The starting design was a 63-residue minibinder directed at a dinitrogenase iron-molybdenum cofactor biosynthesis domain-containing protein from Phycisphaerales. All structures and outcomes here were computed, and experiments might show different effects on binding.

Target sequence: MLLRIAIPTVDGQFSPHFGKCDGLYICEFNPQTRVVVNPRIVTRPAHTKLHDLGHMLLELSVDMVLGGGMNPNTVANLESVGIDCCLGMSGKTPLDVLHNYDHNPDQERSNICPGVQNPNYQCKYDC

Starting design: SNYSEAEREYLRRMVRAFLRNQKARGGPITPEAFIEWFRAVSPRKYKQLGDPEALAEIFREVQ

Here is the predicted structure of the unmutated complex.
């Protein structure tokens, strides 16, 4: 079974902050064979807001986002449309992040956005 | 079939997401494909909710 995976990037490298990304690394991944298919970066249009980034994920038919931190409201919105968010990821490149996920996909991981603990926190980049 | 209403609604959302994405990519639209997809996308939720007969029932209900 192939899953479509999105990983936020800045200048082609993993962005630990979802809201800061300038692009999305997109691929199809088979978790049984560990084969990565059609890896590509889709550029985020300038001035797109977090809501518009969610619509972009829907248009791309994304099954899962692998991210570091994400605004909790954004997480709730993506999950309400069945886009799974696996947060607390780390790595230099998107491929590193994917391999770290695949090494232990059942691992409990925590959203690293500061707003998780303080709902009044305002991140300059909307994590 | 022992799912709470909240769990049933969550699973219906997952079926709708599966259907949306499978139709877009031309993948199989069967209960078995949904179950495999759900296990792969949400392995921790599958451990909690992964009764194959019950998942197939939810899938057919949404179809």
């Amino acid at each position: 079974m192939l899953l479509r995976i999105a990983i936020p990037t800045v200048d082609g490298q993993f962005s630990p902050h979802f809201g800061k990304c300038d692009g999305l690394y997109i691929c199809e991944f088979n978790p049984q064979t560990r084969v990565v298919v059609n890896p590509r970066i889709v550029t985020r249009p300038a001035h797109t807001k977090l809501h518009d980034l969610g619509h972009m994920l829907l248009e791309l038919s994304v099954d899962m986002v692998l991210g570091g931190g994400m605004n909790p409201n954004t997480v709730a919105n993506l999950e309400s449309v069945g886009i799974d968010c696996c947060l607390g990821m780390s790595g230099k490149t998107p491929l590193d992040v994917l391999h770290n996920y695949d090494h232990n996909p059942d691992q409990e991981r925590s959203n690293i956005c500061p707003g998780v603990q303080n709902p009044n926190y305002q991140c300059k980049y909307d994590c | 079939s022992n799912y709470s209403e909240a769990e049933r609604e969550y699973l219906r959302r997952m079926v709708r997401a599966f259907l949306r994405n499978q139709k877009a990519r031309g993948g199989p639209i069967t209960p078995e494909a949904f179950i495999e997809w759900f296990r792969a996308v949400s392995p921790r939720k599958y451990k909690q909710l992964g009764d194959p007969e019950a998942l197939a029932e939810i899938f057919r209900e949404v179809q």

Helix 1 of the binder lay along target Leu58 to Asp63 and Ser80 to Gly82. Helix 2 covered target Met1, Leu3, Asp63 and Asp84, and helix 3 reached target Pro105, Asp106 and Glu108. Each round was compared with the best design so far, called the reference. Swaps always refer to binder positions.

## Round 1: position 20

For the p.Arg20Val variant, predicted affinity fell far below the reference. Arg20 in helix 1 had rested against target Leu58 and hydrogen-bonded to the backbone of target Val81. Valine is short and has no side-chain donor, which may explain why the variant could not be placed reliably.

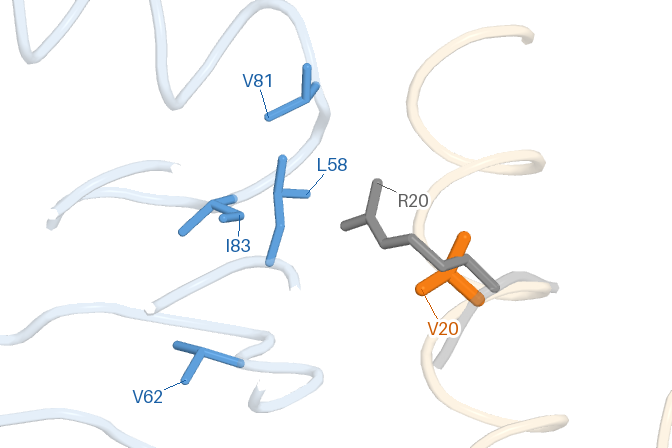
The p.Arg20Val variant on the earlier pose near target Leu58 and Val81, with the old side chain gray, the new one orange and target residues blue. Throughout, dashed lines are the polar contacts of just the one model drawn; only those that persist from model to model count as bonds in the text.

## Round 2: positions 21 and 47

The variant with p.Asn21Ile and p.Lys47Arg was predicted to be a much weaker binder. Asn21 in helix 1 had hydrogen-bonded to target Asp63 and the Val62 backbone, whereas nonpolar isoleucine only grazed that loop. Arg47 in helix 3 kept the salt bridge to target Asp106. The lost bonds were a plausible cause, though neither swap was isolated here.

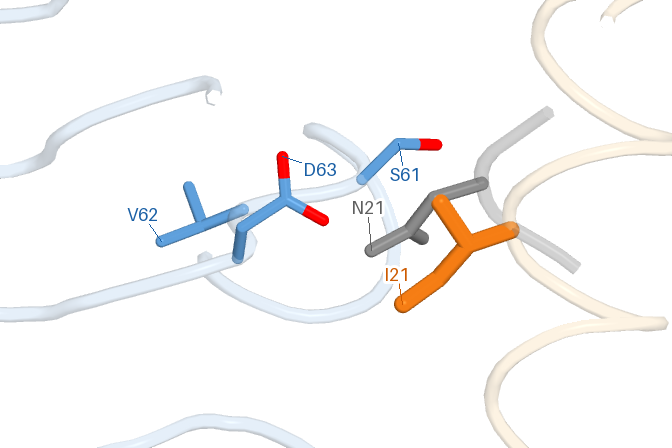
The p.Asn21Ile swap beside target Ser61, Val62 and Asp63.

## Round 3: position 40

When it came to p.Ala40Pro, modelled binding got much worse. Ala40 had sat against target Leu3, and the variant had no dependable binding mode. Proline lacks a backbone amide hydrogen and may have distorted helix 2.

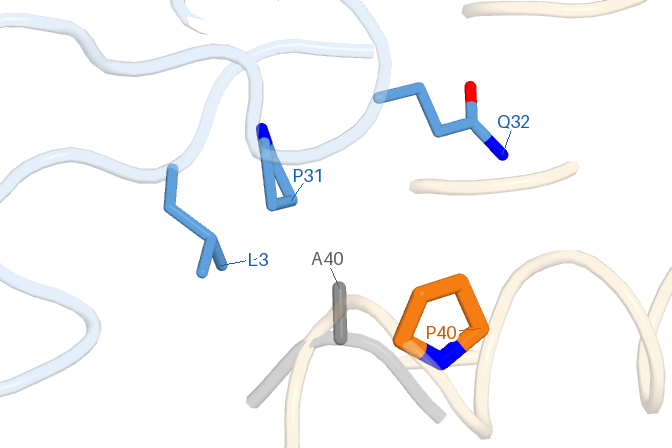
The p.Ala40Pro swap near target Leu3, Pro31 and Gln32.

## Round 4: positions 24 and 37

With p.Ala24Pro and p.Trp37Phe, predicted binding went down sharply. Ala24 had only brushed target Ser61, while Trp37 in helix 2 had contacted target Met1 and hydrogen-bonded to target Asp63. The variant's placement was uncertain. Proline could have disrupted helix 1, and phenylalanine lacks the indole donor, so either might have been responsible.

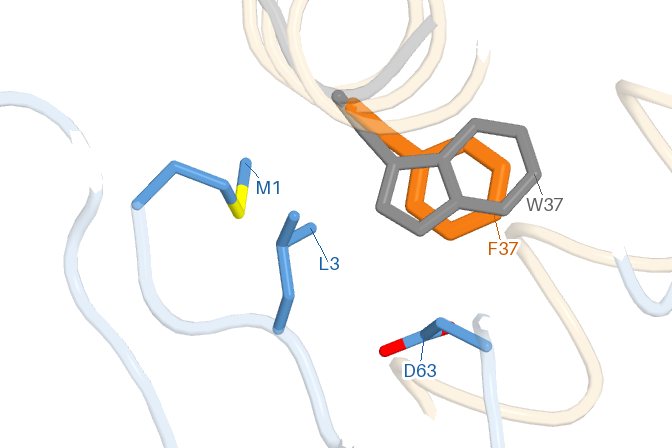
The p.Trp37Phe swap on the earlier pose, near target Met1, Leu3 and Asp63.

## Round 5: positions 24 and 41

For the variant with p.Ala24Lys and p.Val41Leu, predicted affinity rose, and it became the reference. Lys24 formed a salt bridge with target Glu59 and a hydrogen bond to the target Leu58 backbone. In helix 2, Leu41 kept valine's contacts with target Leu3 and Asp84 and also reached target Asp63 and Met64. Binder Arg13 and Arg25 gained bonds to the target backbone, while binder Ser42 lost its bond to target Asp84. This round could not divide the credit between the swaps.

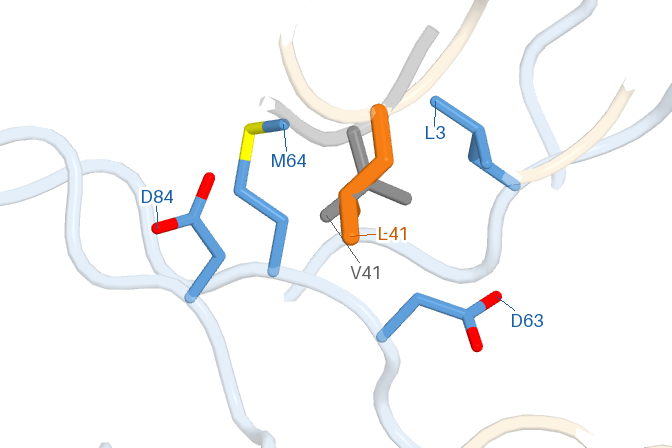
The p.Val41Leu swap among target Leu3, Asp63, Met64 and Asp84.

## Round 6: positions 36 and 44

The variant with p.Glu36Asp and p.Arg44Met was a far weaker binder in the model. The shorter Asp36 in helix 2 largely withdrew from target Met1. In helix 3, Met44 still touched target Glu108 but lacked arginine's hydrogen bonds with target Asp106. Losing a positive charge beside these acidic residues may have contributed.

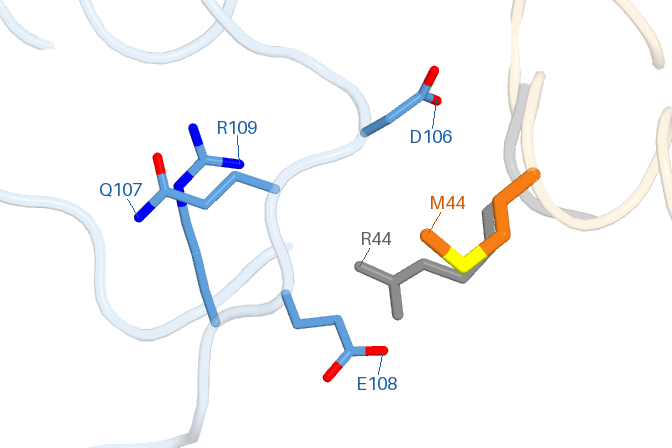
The p.Arg44Met swap near target Asp106 and Glu108.

## Round 7: positions 25 and 44

When it came to p.Arg25His with p.Arg44Gln, computed binding got much worse. Arg25 in helix 1 had formed a salt bridge with target Asp63 and bonded to the target Ser61 backbone, and Arg44 had engaged target Asp106 and Glu108. No reliable complex emerged. Both replacements are shorter and largely neutral, probably a poor match for these acidic sites.

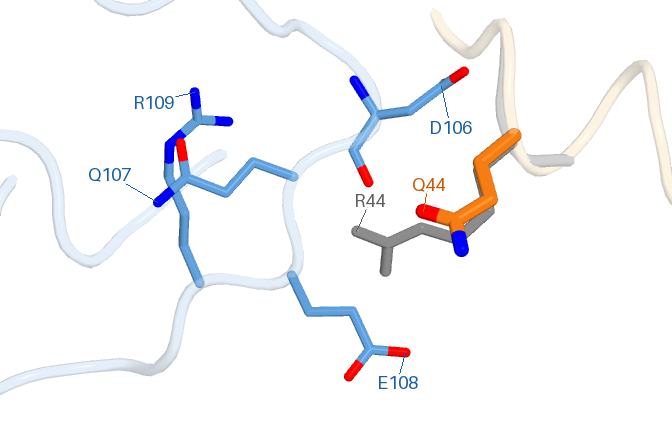
The p.Arg44Gln swap on the earlier pose, near target Asp106 and Glu108.

## Round 8: position 47

With p.Lys47Arg, predicted binding went up, and the swap was carried forward. Both residues formed a salt bridge with target Asp106, so the contacts did not explain the gain, although arginine can pair with a carboxylate through a broader charged group. The result pointed to p.Asn21Ile as the likely liability in round 2.

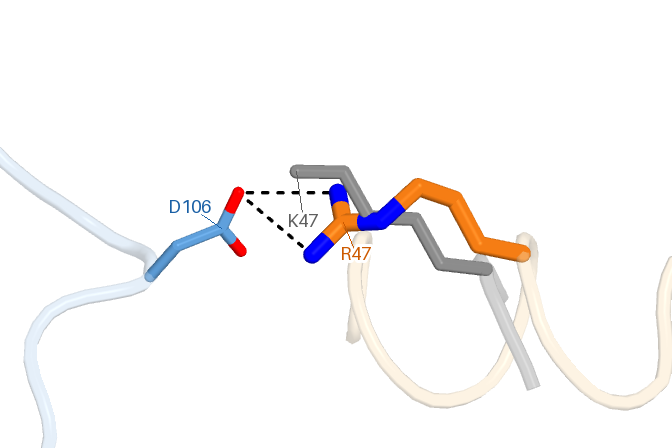
The p.Lys47Arg swap beside target Asp106.

## Round 9: position 20

For the p.Arg20Leu variant, predicted affinity fell steeply. Leucine might suit target Leu58, but it cannot reproduce arginine's hydrogen bond to the target Val81 backbone, and the model found no convincing placement. Hydrophobic bulk alone appeared insufficient.

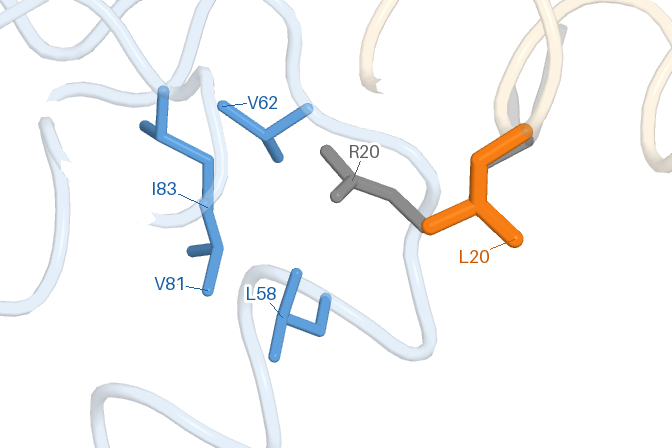
The p.Arg20Leu swap near target Leu58, Val62, Val81 and Ile83.

## Round 10: positions 20 and 36

The variant with p.Arg20Ala and p.Glu36Gln was predicted to be a much weaker binder. Neither new residue held a consistent contact, and binder Asn21 lost its bond to the target Val62 backbone. Glu36 had only skimmed target Met1, so the loss of Arg20 from target Leu58 and Val81 was the likelier cause, in line with rounds 1 and 9.

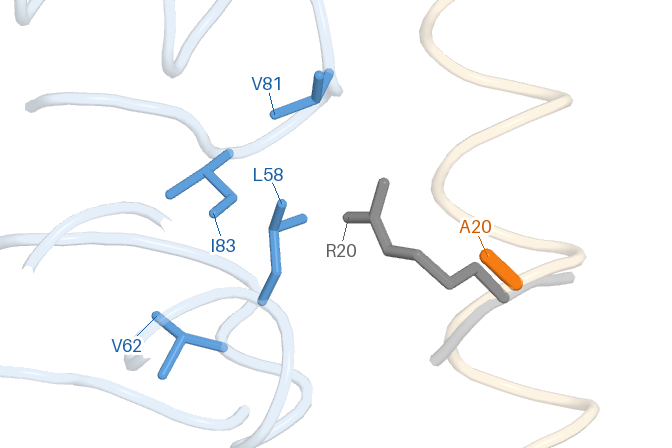
The p.Arg20Ala swap near target Leu58 and Val81.

## Round 11: position 41

When it came to p.Leu41Gly, modelled binding got far worse. Leu41 had filled the space among target Leu3, Asp63, Met64 and Asp84, and without it the binder's position was unresolved. Glycine probably left that space empty and may also have loosened helix 2.

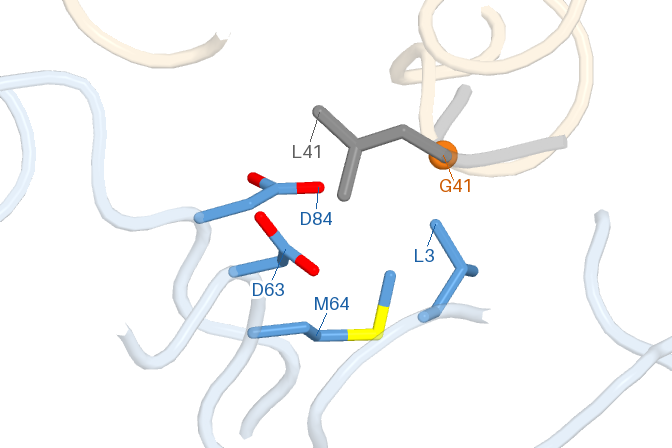
The p.Leu41Gly swap on the earlier pose, among target Leu3, Asp63, Met64 and Asp84.

## Round 12: positions 13 and 24

With p.Arg13Lys and p.Lys24Ala, predicted binding went up, and this variant became the reference. Lys13 in helix 1 kept arginine's bond to the target Glu79 backbone and its contact with target Ser80, and added target Gly82. The return to Ala24 gave up the salt bridge with target Glu59. That bridge was evidently dispensable here, but neither swap could be credited alone.

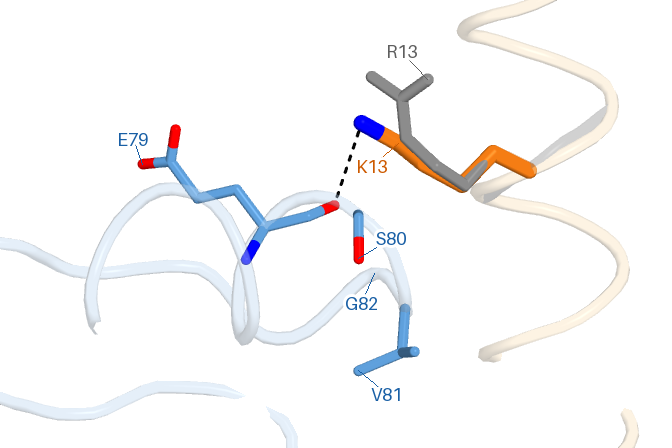
The p.Arg13Lys swap beside target Glu79, Ser80 and Gly82.

## Round 13: position 21

For the p.Asn21Val variant, predicted affinity fell sharply. Valine still touched target Ser61 but lost the hydrogen bonds to target Val62 and Asp63, and binder Arg25 lost its bond to the target Ser61 backbone. As with isoleucine, a nonpolar side chain seemed unable to satisfy this polar loop.

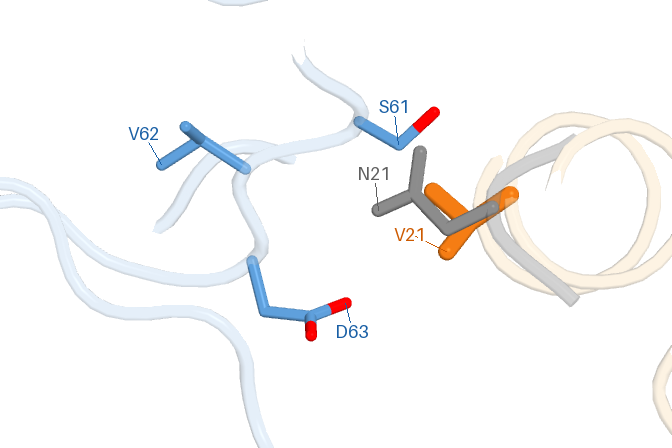
The p.Asn21Val swap beside target Ser61, Val62 and Asp63.

## Round 14: position 17

The p.Ala17Asp variant was a far weaker binder in the prediction. Ala17 in helix 1 had lain against target Gly82, and the variant could not be docked with confidence. A larger, charged side chain probably fitted poorly so close to the target backbone.

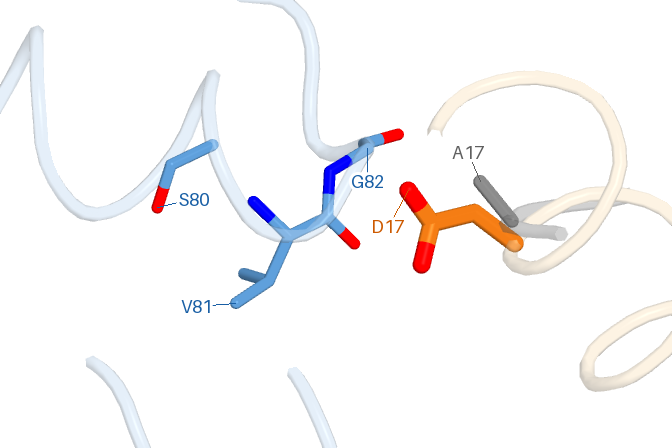
The p.Ala17Asp swap near target Ser80, Val81 and Gly82.

## Round 15: position 13

When it came to p.Lys13Phe, computed binding got much worse. The ring spread over target Glu79 to Gly82 but lost the hydrogen bond to the Glu79 backbone that both lysine and arginine had made. Broader contact apparently did not compensate for losing a positively charged donor.

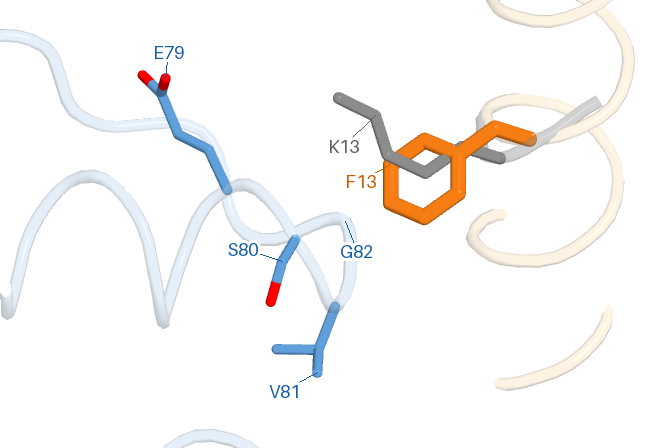
The p.Lys13Phe swap against target Glu79, Ser80, Val81 and Gly82.

## Round 16: positions 37 and 44

With p.Trp37Arg and p.Arg44Asn, predicted binding went down steeply. Arg37 made a salt bridge with target Asp63 and bonded to the target Leu2 backbone, but gave up tryptophan's packing on target Met1 and Asp63. Asn44 scarcely reached target Asp106 or Glu108, and binder Lys13 and Asn21 lost bonds to the target backbone. The new polar contacts seemed not to offset these losses, which could not be assigned to either swap.

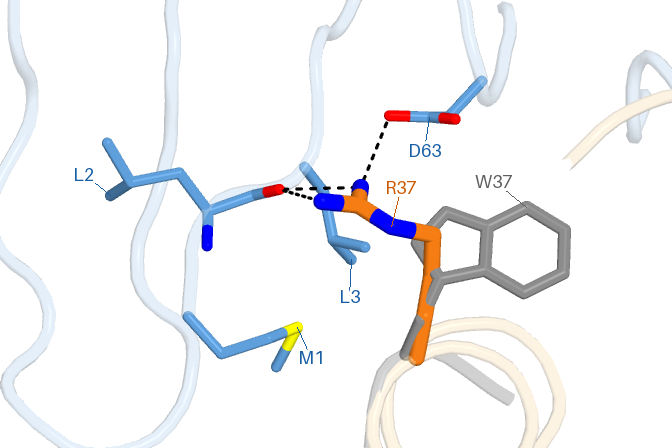
The p.Trp37Arg swap near target Met1, Leu2, Leu3 and Asp63.

## Round 17: positions 28 and 41

For the variant with p.Pro28Glu and p.Leu41Val, predicted affinity fell. Binder loop position 28 made no lasting target contact with either residue. Val41 kept target Leu3 and Asp84 but no longer reached target Asp63 or Met64, suggesting a less complete fit.

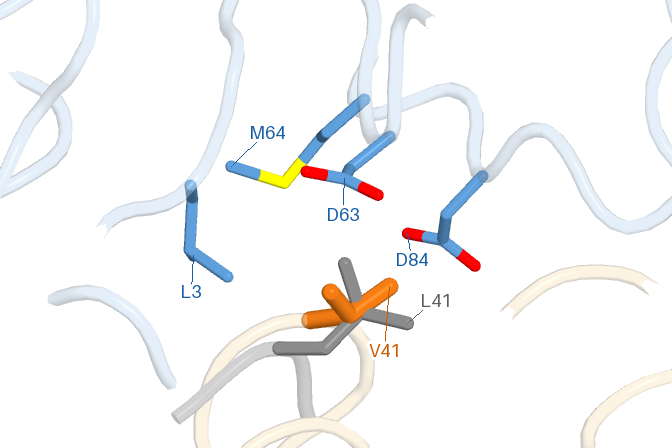
The p.Leu41Val swap among target Leu3, Asp63, Met64 and Asp84.

## Round 18: position 41

The p.Leu41Val variant was predicted to be a weaker binder than the reference. Contact with target Asp63 and Met64 was again lost, although binder Ser42 regained its bond to target Asp84. This single swap showed that the model preferred leucine, probably for its longer reach.

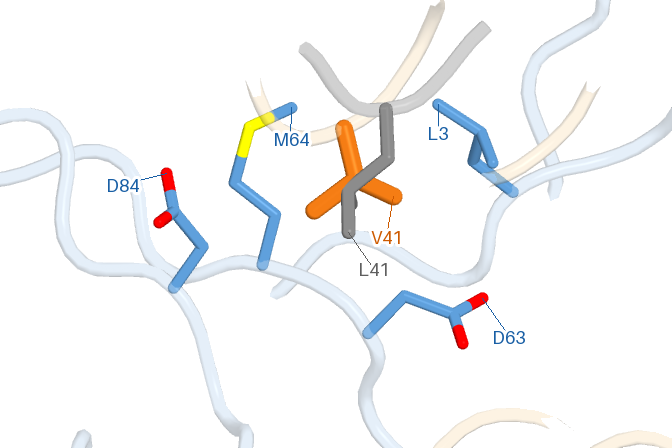
The p.Leu41Val swap alone, near target Leu3, Asp63, Met64 and Asp84.

## Round 19: position 44

When it came to p.Arg44Lys, predicted binding stayed about where it was, and the reference was retained. The backbone of Arg44 had hydrogen-bonded to target Asp106, whereas Lys44 made only marginal contact. That bond seemed to matter little, and the retained positive charge may have sufficed.

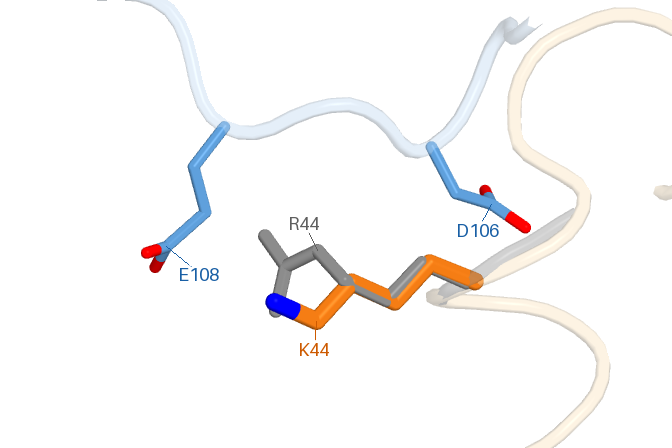
The p.Arg44Lys swap near target Asp106 and Glu108.

## The resulting design

The best design came from round 12 and carried p.Arg13Lys, p.Val41Leu and p.Lys47Arg relative to the start. It was predicted to bind far better than the starting design, with a confidently modelled interface.

Final design: SNYSEAEREYLRKMVRAFLRNQKARGGPITPEAFIEWFRALSPRKYRQLGDPEALAEIFREVQ

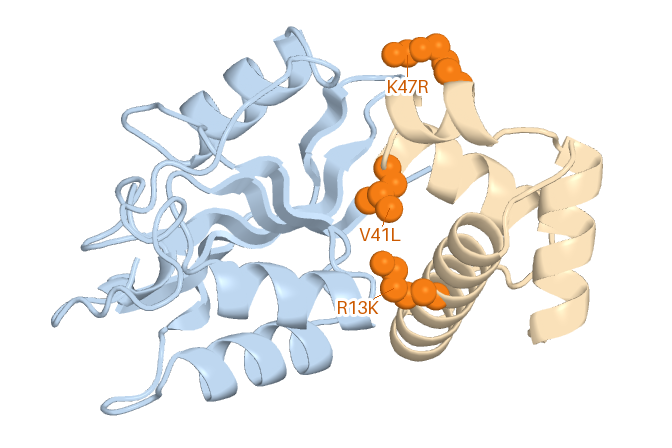
The final complex, with the target pale blue, the binder pale orange and side chains that differ from the start as orange spheres.

## What the predictions favored

On binder helix 1, the predictions favored hydrogen-bond donors facing the target backbone: Lys13 at Glu79, Arg20 at Val81, and Asn21 at Val62 and the neighboring Asp63 side chain. A small Ala17 suited target Gly82. On helix 2, they favored Leu41 among target Leu3, Asp63, Met64 and Asp84, with Ala40 beside it. On helix 3, they favored Arg47 at target Asp106 and accepted arginine or lysine at position 44. Binder Arg25 and Trp37 both engaged target Asp63 and appeared worth keeping, though they were changed only in paired swaps.

The predictions disfavored nonpolar residues at binder positions 13, 20 and 21, aspartate at 17, proline at 40, and valine or especially glycine at 41. Every variant with a neutral residue at 44 also fared poorly, but always alongside another swap.